Mutating an antibody Fv against DivK from Cupriavidus necator

The target is the putative polar-differentiation response regulator DivK, possibly just one domain of it: MPRRRVLVVDDNADSADSMAELLGLLGHEARAAHGGQQALDLVAEFRPDCVLLDLEMPDMSGFEVLPVLRQACAPRAVQFLALTGRGTAEDQRRSELAGFHAHLTKPLAIEALSRALAAPAPYKER

The starting Fv is: VH: EVQLVESGGGLVQPGGSLRLSCAASGFNLSWYEMHWVRQAPGKGLEWVAATQSPLKKKTYADSVKGRFTISADTSKNTAYLQMNSLRAEDTAVYYCARDLEGFEDILEYWGQGTLVTVSS VL: DIQMTQSPSSLSASVGDRVTITCRASQSISNYLAWYQQKPGKAPKLLIYSADALQSGVPSRFSGSRSGTDFTLTISSLQPEDFATYYCQQYDSGVTFGQGTKVEIK

Computed backbone of the complex, before any changes:
Amino acid sequence: MPRRRVLVVDDNADSADSMAELLGLLGHEARAAHGGQQALDLVAEFRPDCVLLDLEMPDMSGFEVLPVLRQACAPRAVQFLALTGRGTAEDQRRSELAGFHAHLTKPLAIEALSRALAAPAPYKER
Amino acid sequence: EVQLVESGGGLVQPGGSLRLSCAASGFNLSWYEMHWVRQAPGKGLEWVAATQSPLKKKTYADSVKGRFTISADTSKNTAYLQMNSLRAEDTAVYYCARDLEGFEDILEYWGQGTLVTVSS
Amino acid sequence: DIQMTQSPSSLSASVGDRVTITCRASQSISNYLAWYQQKPGKAPKLLIYSADALQSGVPSRFSGSRSGTDFTLTISSLQPEDFATYYCQQYDSGVTFGQGTKVEIK
């Protein structure tokens, strides 16, 4: 399974830090960002190939962080994975159309996370 | 509840200037695209300008480049359109709008509009 | 620049009719097309994005489709509240609206 460079974005610091630590134990390089602004500040230095983005952040929609980070990383192709408690087919379709490569529902199983990281999605236009 | 309220419209002579305001509530403007769209009386919709505050990206329609400036003040949660060198063809209702979350250039929320009339 | 050509410019229909509005892009825009409804004296309301995805709260009688550069908005059974002007909008490169289609009661 290829090693990934994962930026975890969640305004809950304990959740973000714990997820980054878990990804490290799984053999990936991971950094935690405790909100959208910190993520934006980190992407130039860390240069992630994958962003795990919690959609349920109180001060800003995690959906709105997506296009900002995508633009900041351009032209570098970056995989965006949504993490949320919302799991209906409509929620998944909304995430897909916004440009997320996978929609991961809480509570997150390690197997689902590993599958999403192991199978990088093809480049999507916009 | 998301609300956008435009203000600052009025009657102005050709060559004059006007600043429109778009006061946002129910969301933090700092992470959203804000757009201005205008509609001349009895006519269709015409996109004017957009800004994305975190990246400070600004884009304009060719018809207004060099004359209009879009901006935002995140501390006031307000977007602005500075309109200079106004012409009769700039007469329109001006709407501000916020993007659909996770998408660029799709307009989910709109204000009520403010009328700008450019006439001698 | 991408141009959007809407047809017809206006149409008259009765409650219960199936209504179809077409929008053609001057070049490929993938599925980056939205539809808006605007009633007199009101701001536009988003109906459809990504060519066929229904915005939250929009009745299921509205649907969108794509064939190449041709896009269609369909109202399967026209209701009294659907008399309005409809605009398509591309968002592949910048923002361009079609000229609008006015739907009037017969």

The site is mostly helical, taking in target G36 to L40, F63 to A72 and R93 to A98, with M60 and R126 in loops. Binder residues below are labelled heavy-chain or light-chain, and unlabelled ones belong to the target. Numbering is sequential along each chain and follows no antibody scheme. All structures and effects come from computation and interface scoring, with nothing measured experimentally. Each trial is compared with the parent sequence, meaning the best design so far.

Trial 1 is heavy-chain E104P in CDR-H3, where the glutamate packs on P67 and hydrogen-bonds to Q71. Predicted binding is improved, and the mutation is kept. Proline retains the P67 contact without the hydrogen bond, and heavy-chain Q52 now reaches V68. A compact nonpolar ring probably suits P67 better than a charge does, and may also stiffen the loop.

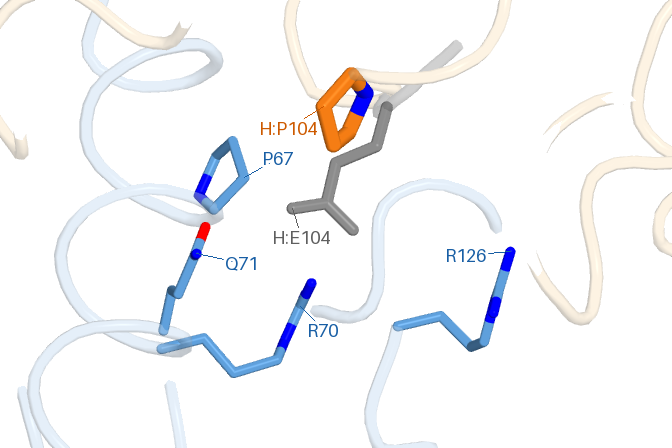
Heavy-chain E104P, with the old side chain gray, the new one orange, and target P67, R70, Q71 and R126 blue. Here and below, any dashes link polar atoms that lie close in one sampled model; the text follows the consensus of the predictions, so the two can differ.

Trial 2 combines heavy-chain S30N, P54L and E101P. The CDR-H1 serine has no steady contact, the CDR-H2 proline rests on V68, and the CDR-H3 glutamate hydrogen-bonds to S61 and, through its backbone, to R94. The set is superior by the score, so all three carry forward. The asparagine stays clear of the target, leucine spans L40 and V68, and the new proline trades S61 for packing on F63 and E64 while keeping the R94 bond. Heavy-chain Y32 gains a hydrogen bond to E64, and heavy-chain D99 no longer sits near that like charge, though heavy-chain Q52 and L55 lose V68 and L40 respectively. More nonpolar packing and less repulsion are plausible reasons, but no single mutation can be credited.

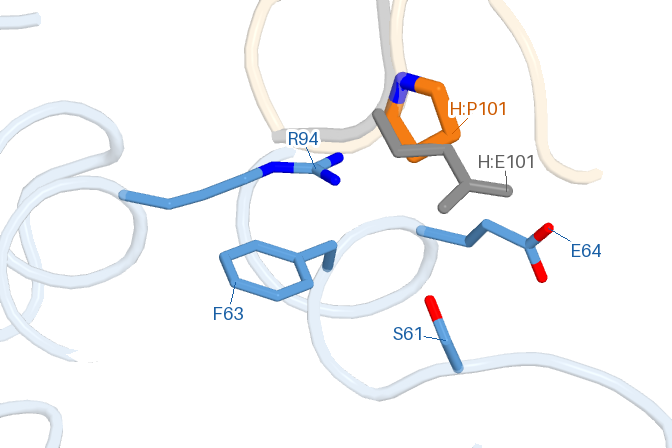
Heavy-chain E101P with target S61, F63, E64 and R94.

Trial 3 pairs heavy-chain L54V and G102V. The leucine covers L40 and V68, and the glycine makes a backbone-to-backbone hydrogen bond with F63. Predicted binding is sharply reduced, and no reliable complex emerges. Valine may be too bulky where glycine approaches so closely, or too short to replace leucine.

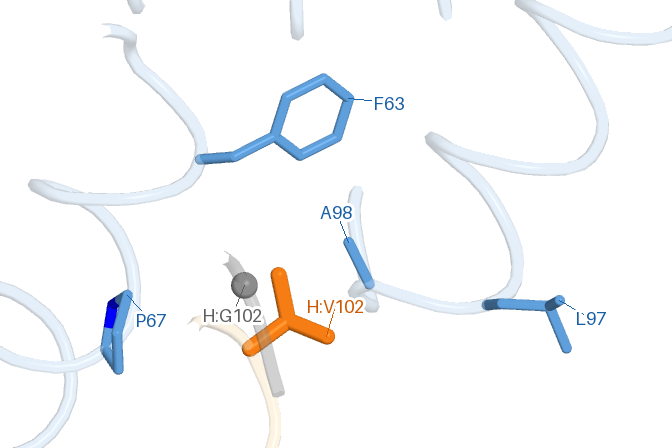
Heavy-chain G102V with target F63, P67, L97 and A98.

Trial 4 makes heavy-chain Y32F and F103L plus light-chain Y32R. The old residues, in order, hydrogen-bond and pack with E64, lie against L97 and A98, and graze R126. The combination is predicted to be harmless, with no real gain, so the parent sequence stays. Phenylalanine still packs on E64, leucine keeps only A98, and arginine packs on R126. The lost hydrogen bond seems dispensable, although opposing effects could be cancelling.

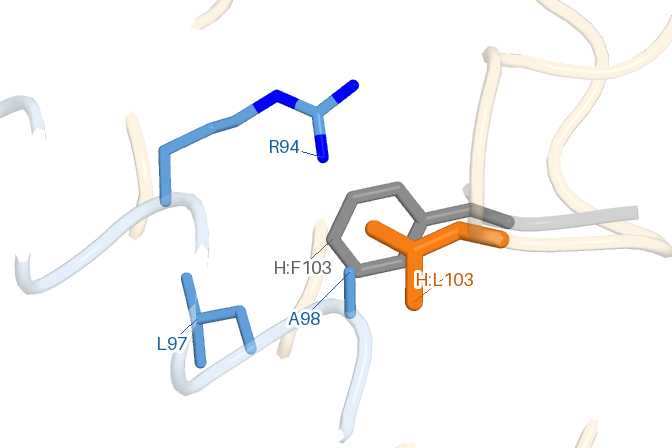
Heavy-chain F103L with target R94, L97 and A98.

Trial 5 is heavy-chain D99E, at a CDR-H3 position now lacking steady contact. Predicted binding is essentially unchanged, and the aspartate stays. Glutamate only brushes P67, presumably too little to matter.

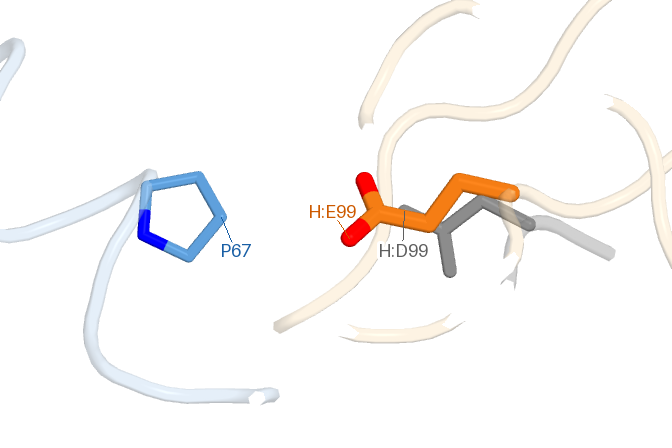
Heavy-chain D99E with target P67.

Trial 6 brings together heavy-chain W31I and L100E with light-chain G94E. The CDR-H1 tryptophan packs across G36, Q37, M60, V65 and V68, while the other two have no steady contacts. This is predicted to be very harmful, leaving no dependable binding pose. Isoleucine is unlikely to cover what the broad indole does, but the two added negative charges could also be responsible.

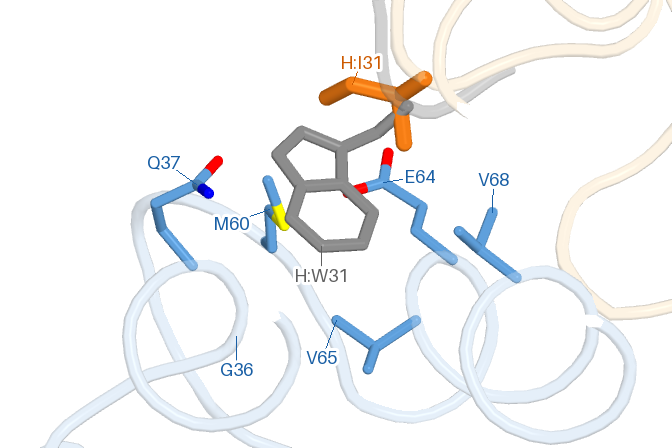
Heavy-chain W31I with target G36, Q37, M60, E64, V65 and V68.

Trial 7 is heavy-chain L55R, replacing a CDR-H2 leucine that sits on V68 and Q71. The variant is far inferior by the score. Arginine does add P67 packing and hydrogen bonds to Q71, but CDR-H3 suffers: heavy-chain G102 loses its F63 bond, heavy-chain P104 leaves P67, and heavy-chain D99 is near E64 again. Heavy-chain Y32 also loses its E64 bond. The long side chain apparently makes its contacts by disturbing the fit of its neighbors.

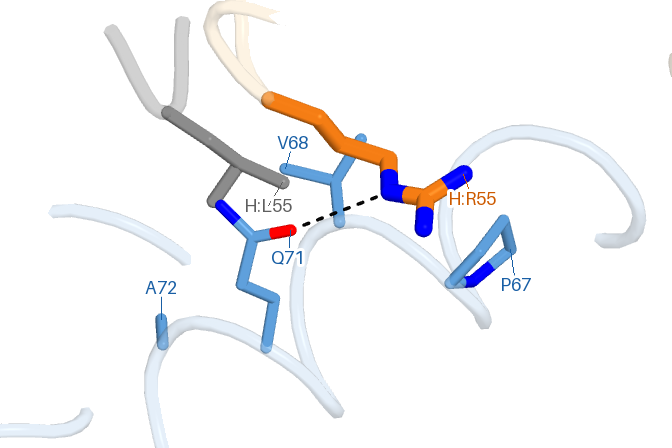
Heavy-chain L55R with target P67, V68, Q71 and A72.

Trial 8 changes two CDR-H3 residues through heavy-chain P101V and F103Y. Proline packs on F63 and E64 and holds the R94 backbone bond, and phenylalanine meets L97 and A98. Predicted binding is greatly reduced, with the Fv's placement left uncertain. Valine might alter the loop's shape, or the tyrosine hydroxyl might fit poorly on that nonpolar patch.

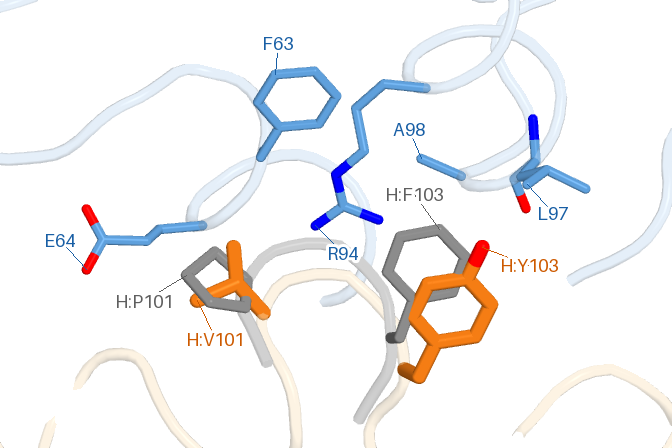
Heavy-chain F103Y and P101V with target F63, E64, R94, L97 and A98.

Trial 9 uses heavy-chain L100V and P104Y, where leucine has no steady contact and proline lies on P67. The pair is predicted to be strongly harmful. Yet tyrosine packs on P67 and hydrogen-bonds to its backbone, valine grazes R94, and heavy-chain W31 adds E64. These contacts do not explain the drop, which might reflect a less favorable loop shape.

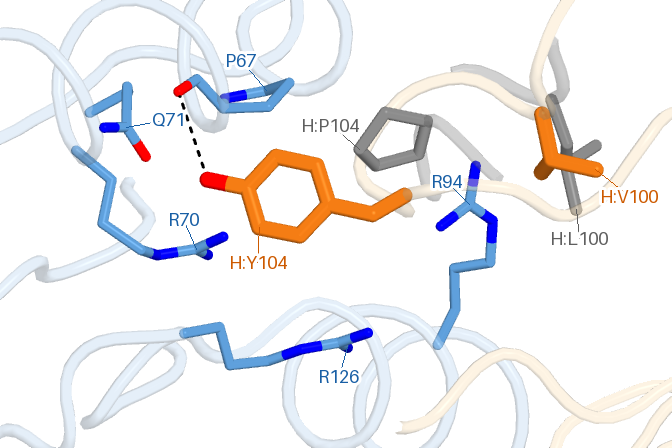
Heavy-chain P104Y and L100V with target P67, R70, Q71, R94 and R126.

Trial 10 has light-chain Y49L and S50Q. The framework tyrosine skims R94 and L97, and the CDR-L2 serine packs on L97. By the score this is much inferior, and no convincing pose is found. Glutamine may crowd L97, or the tyrosine may be needed to support nearby loops.

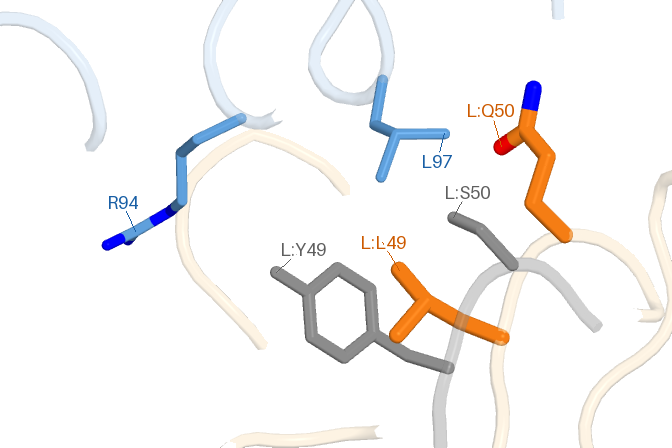
Light-chain S50Q and Y49L with target R94 and L97.

Trial 11 combines heavy-chain Y32L with light-chain Y91D. The first tyrosine packs on and hydrogen-bonds to E64, and the second, in CDR-L3, bonds to R126 through its backbone. Predicted binding is improved, and both mutations join the parent sequence. Leucine still packs on E64, heavy-chain W31 now does too, and the aspartate has no steady contact. Both hydrogen bonds are gone, so closer packing around E64 may be the benefit, though the two mutations are not tested separately.

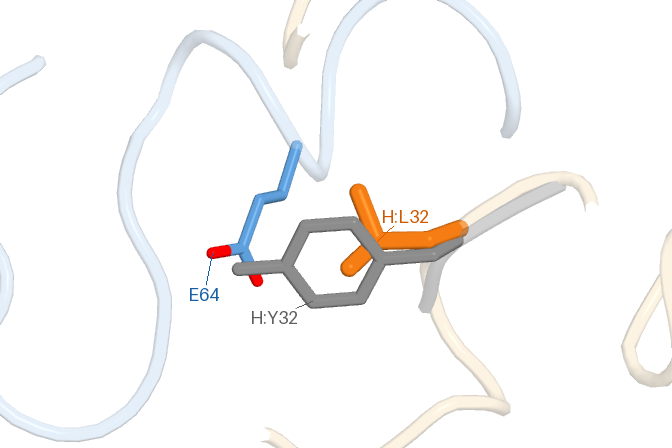
Heavy-chain Y32L with target E64.

Trial 12 is light-chain N31G, removing a CDR-L1 side chain that lightly touches L97. It is predicted to be harmless but no help, and is not kept. Glycine makes no steady contact, suggesting the asparagine contributes little.

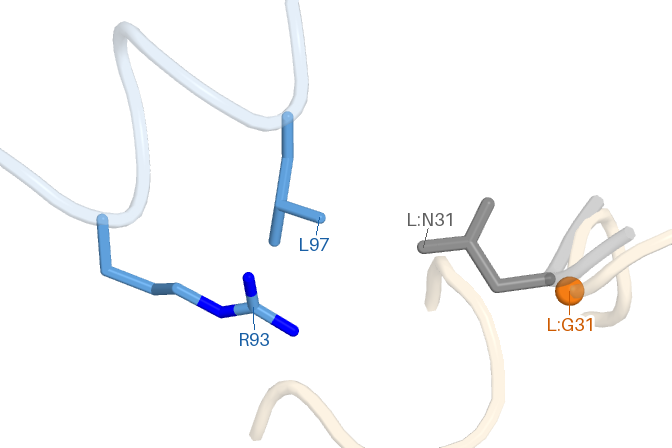
Light-chain N31G with target R93 and L97.

Trial 13 pairs heavy-chain P101Y with light-chain Y32H. The proline contacts F63, E64 and R94, and the CDR-L1 tyrosine now packs on R126. Predicted binding is reduced. The new tyrosine keeps E64 and the R94 backbone bond but loses F63, while histidine hardly reaches R126. Either loss of packing could account for it.

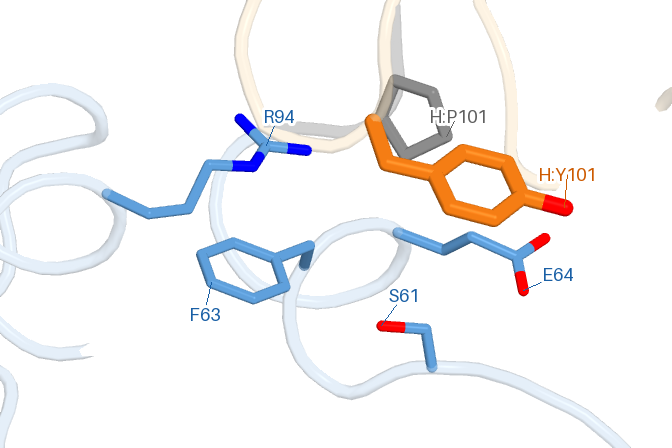
Heavy-chain P101Y with target S61, F63, E64 and R94.

Trial 14 takes heavy-chain P101Y with light-chain Y49K and D91M. The proline has the same contacts, the tyrosine skims R94 and L97, and the aspartate has no steady partner. The result is far inferior by the score, without a trustworthy pose. Lysine near R94 could be repelled, and both variants lacking light-chain Y49 fare badly, but neither isolates it.

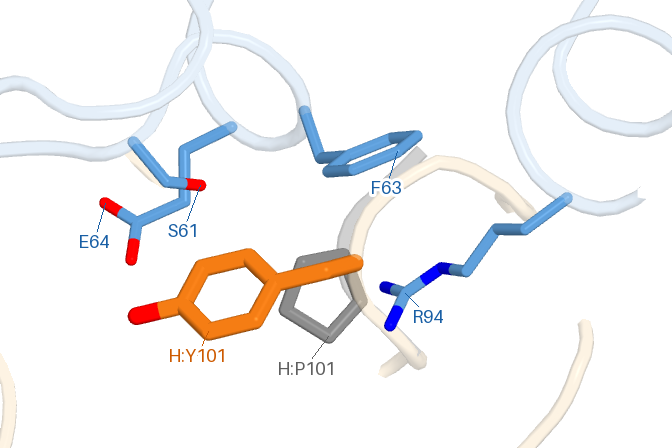
Heavy-chain P101Y, laid onto the earlier design's pose, with target S61, F63, E64 and R94.

Trial 15 is light-chain Y32W, at the tyrosine lying against R126. Predicted binding is about unchanged, so tyrosine stays. Tryptophan packs on the same arginine, and its larger ring seems to add nothing.

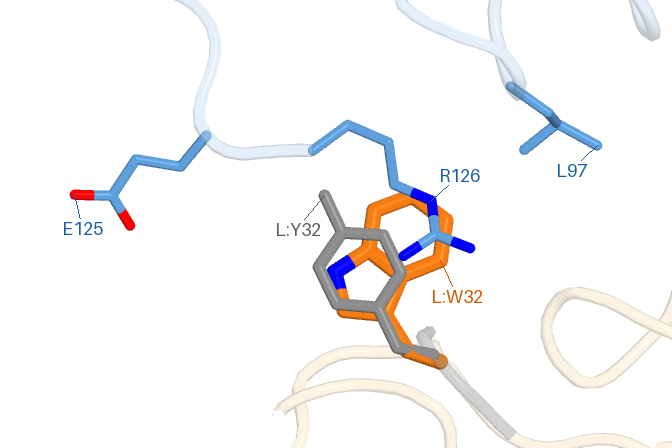
Light-chain Y32W with target L97, E125 and R126.

The best design overall comes from trial 11 and carries heavy-chain S30N, Y32L, P54L, E101P and E104P plus light-chain Y91D. Its interface is confidently modelled, and its predicted binding is far better than the start's.

Its sequence is: VH: EVQLVESGGGLVQPGGSLRLSCAASGFNLNWLEMHWVRQAPGKGLEWVAATQSLLKKKTYADSVKGRFTISADTSKNTAYLQMNSLRAEDTAVYYCARDLPGFPDILEYWGQGTLVTVSS VL: DIQMTQSPSSLSASVGDRVTITCRASQSISNYLAWYQQKPGKAPKLLIYSADALQSGVPSRFSGSRSGTDFTLTISSLQPEDFATYYCQQDDSGVTFGQGTKVEIK

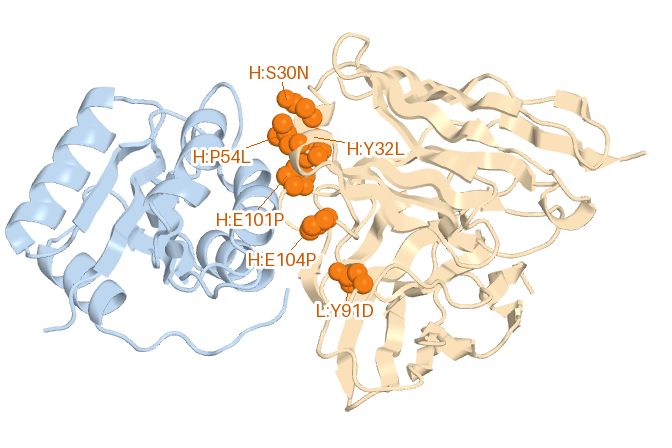
The whole final complex, with the target pale blue, the binder pale orange and side chains that differ from the start as orange spheres.

For this target, the predictions favor close, largely nonpolar packing led by the heavy chain. That means a broad aromatic at heavy-chain 31 over G36, Q37, M60 and V65, leucine at heavy-chain 32 against E64, and leucines at heavy-chain 54 and 55 around V68. In CDR-H3 they favor prolines at heavy-chain 101 and 104, glycine at heavy-chain 102 bonding to the F63 backbone, and phenylalanine or perhaps leucine at heavy-chain 103 by A98. On the light chain, S50 meets L97, D52 forms a salt bridge with R93, and position 32 accepts tyrosine or tryptophan against R126.

The clearest thing to avoid is arginine at heavy-chain 55. Shrinking heavy-chain W31, enlarging heavy-chain G102, and replacing the CDR-H3 prolines or light-chain Y49 and S50 also look risky, though that evidence comes from combined mutations. Extra hydrogen bonds are a poor guide here, since predicted binding can fall as they form and rise as they disappear.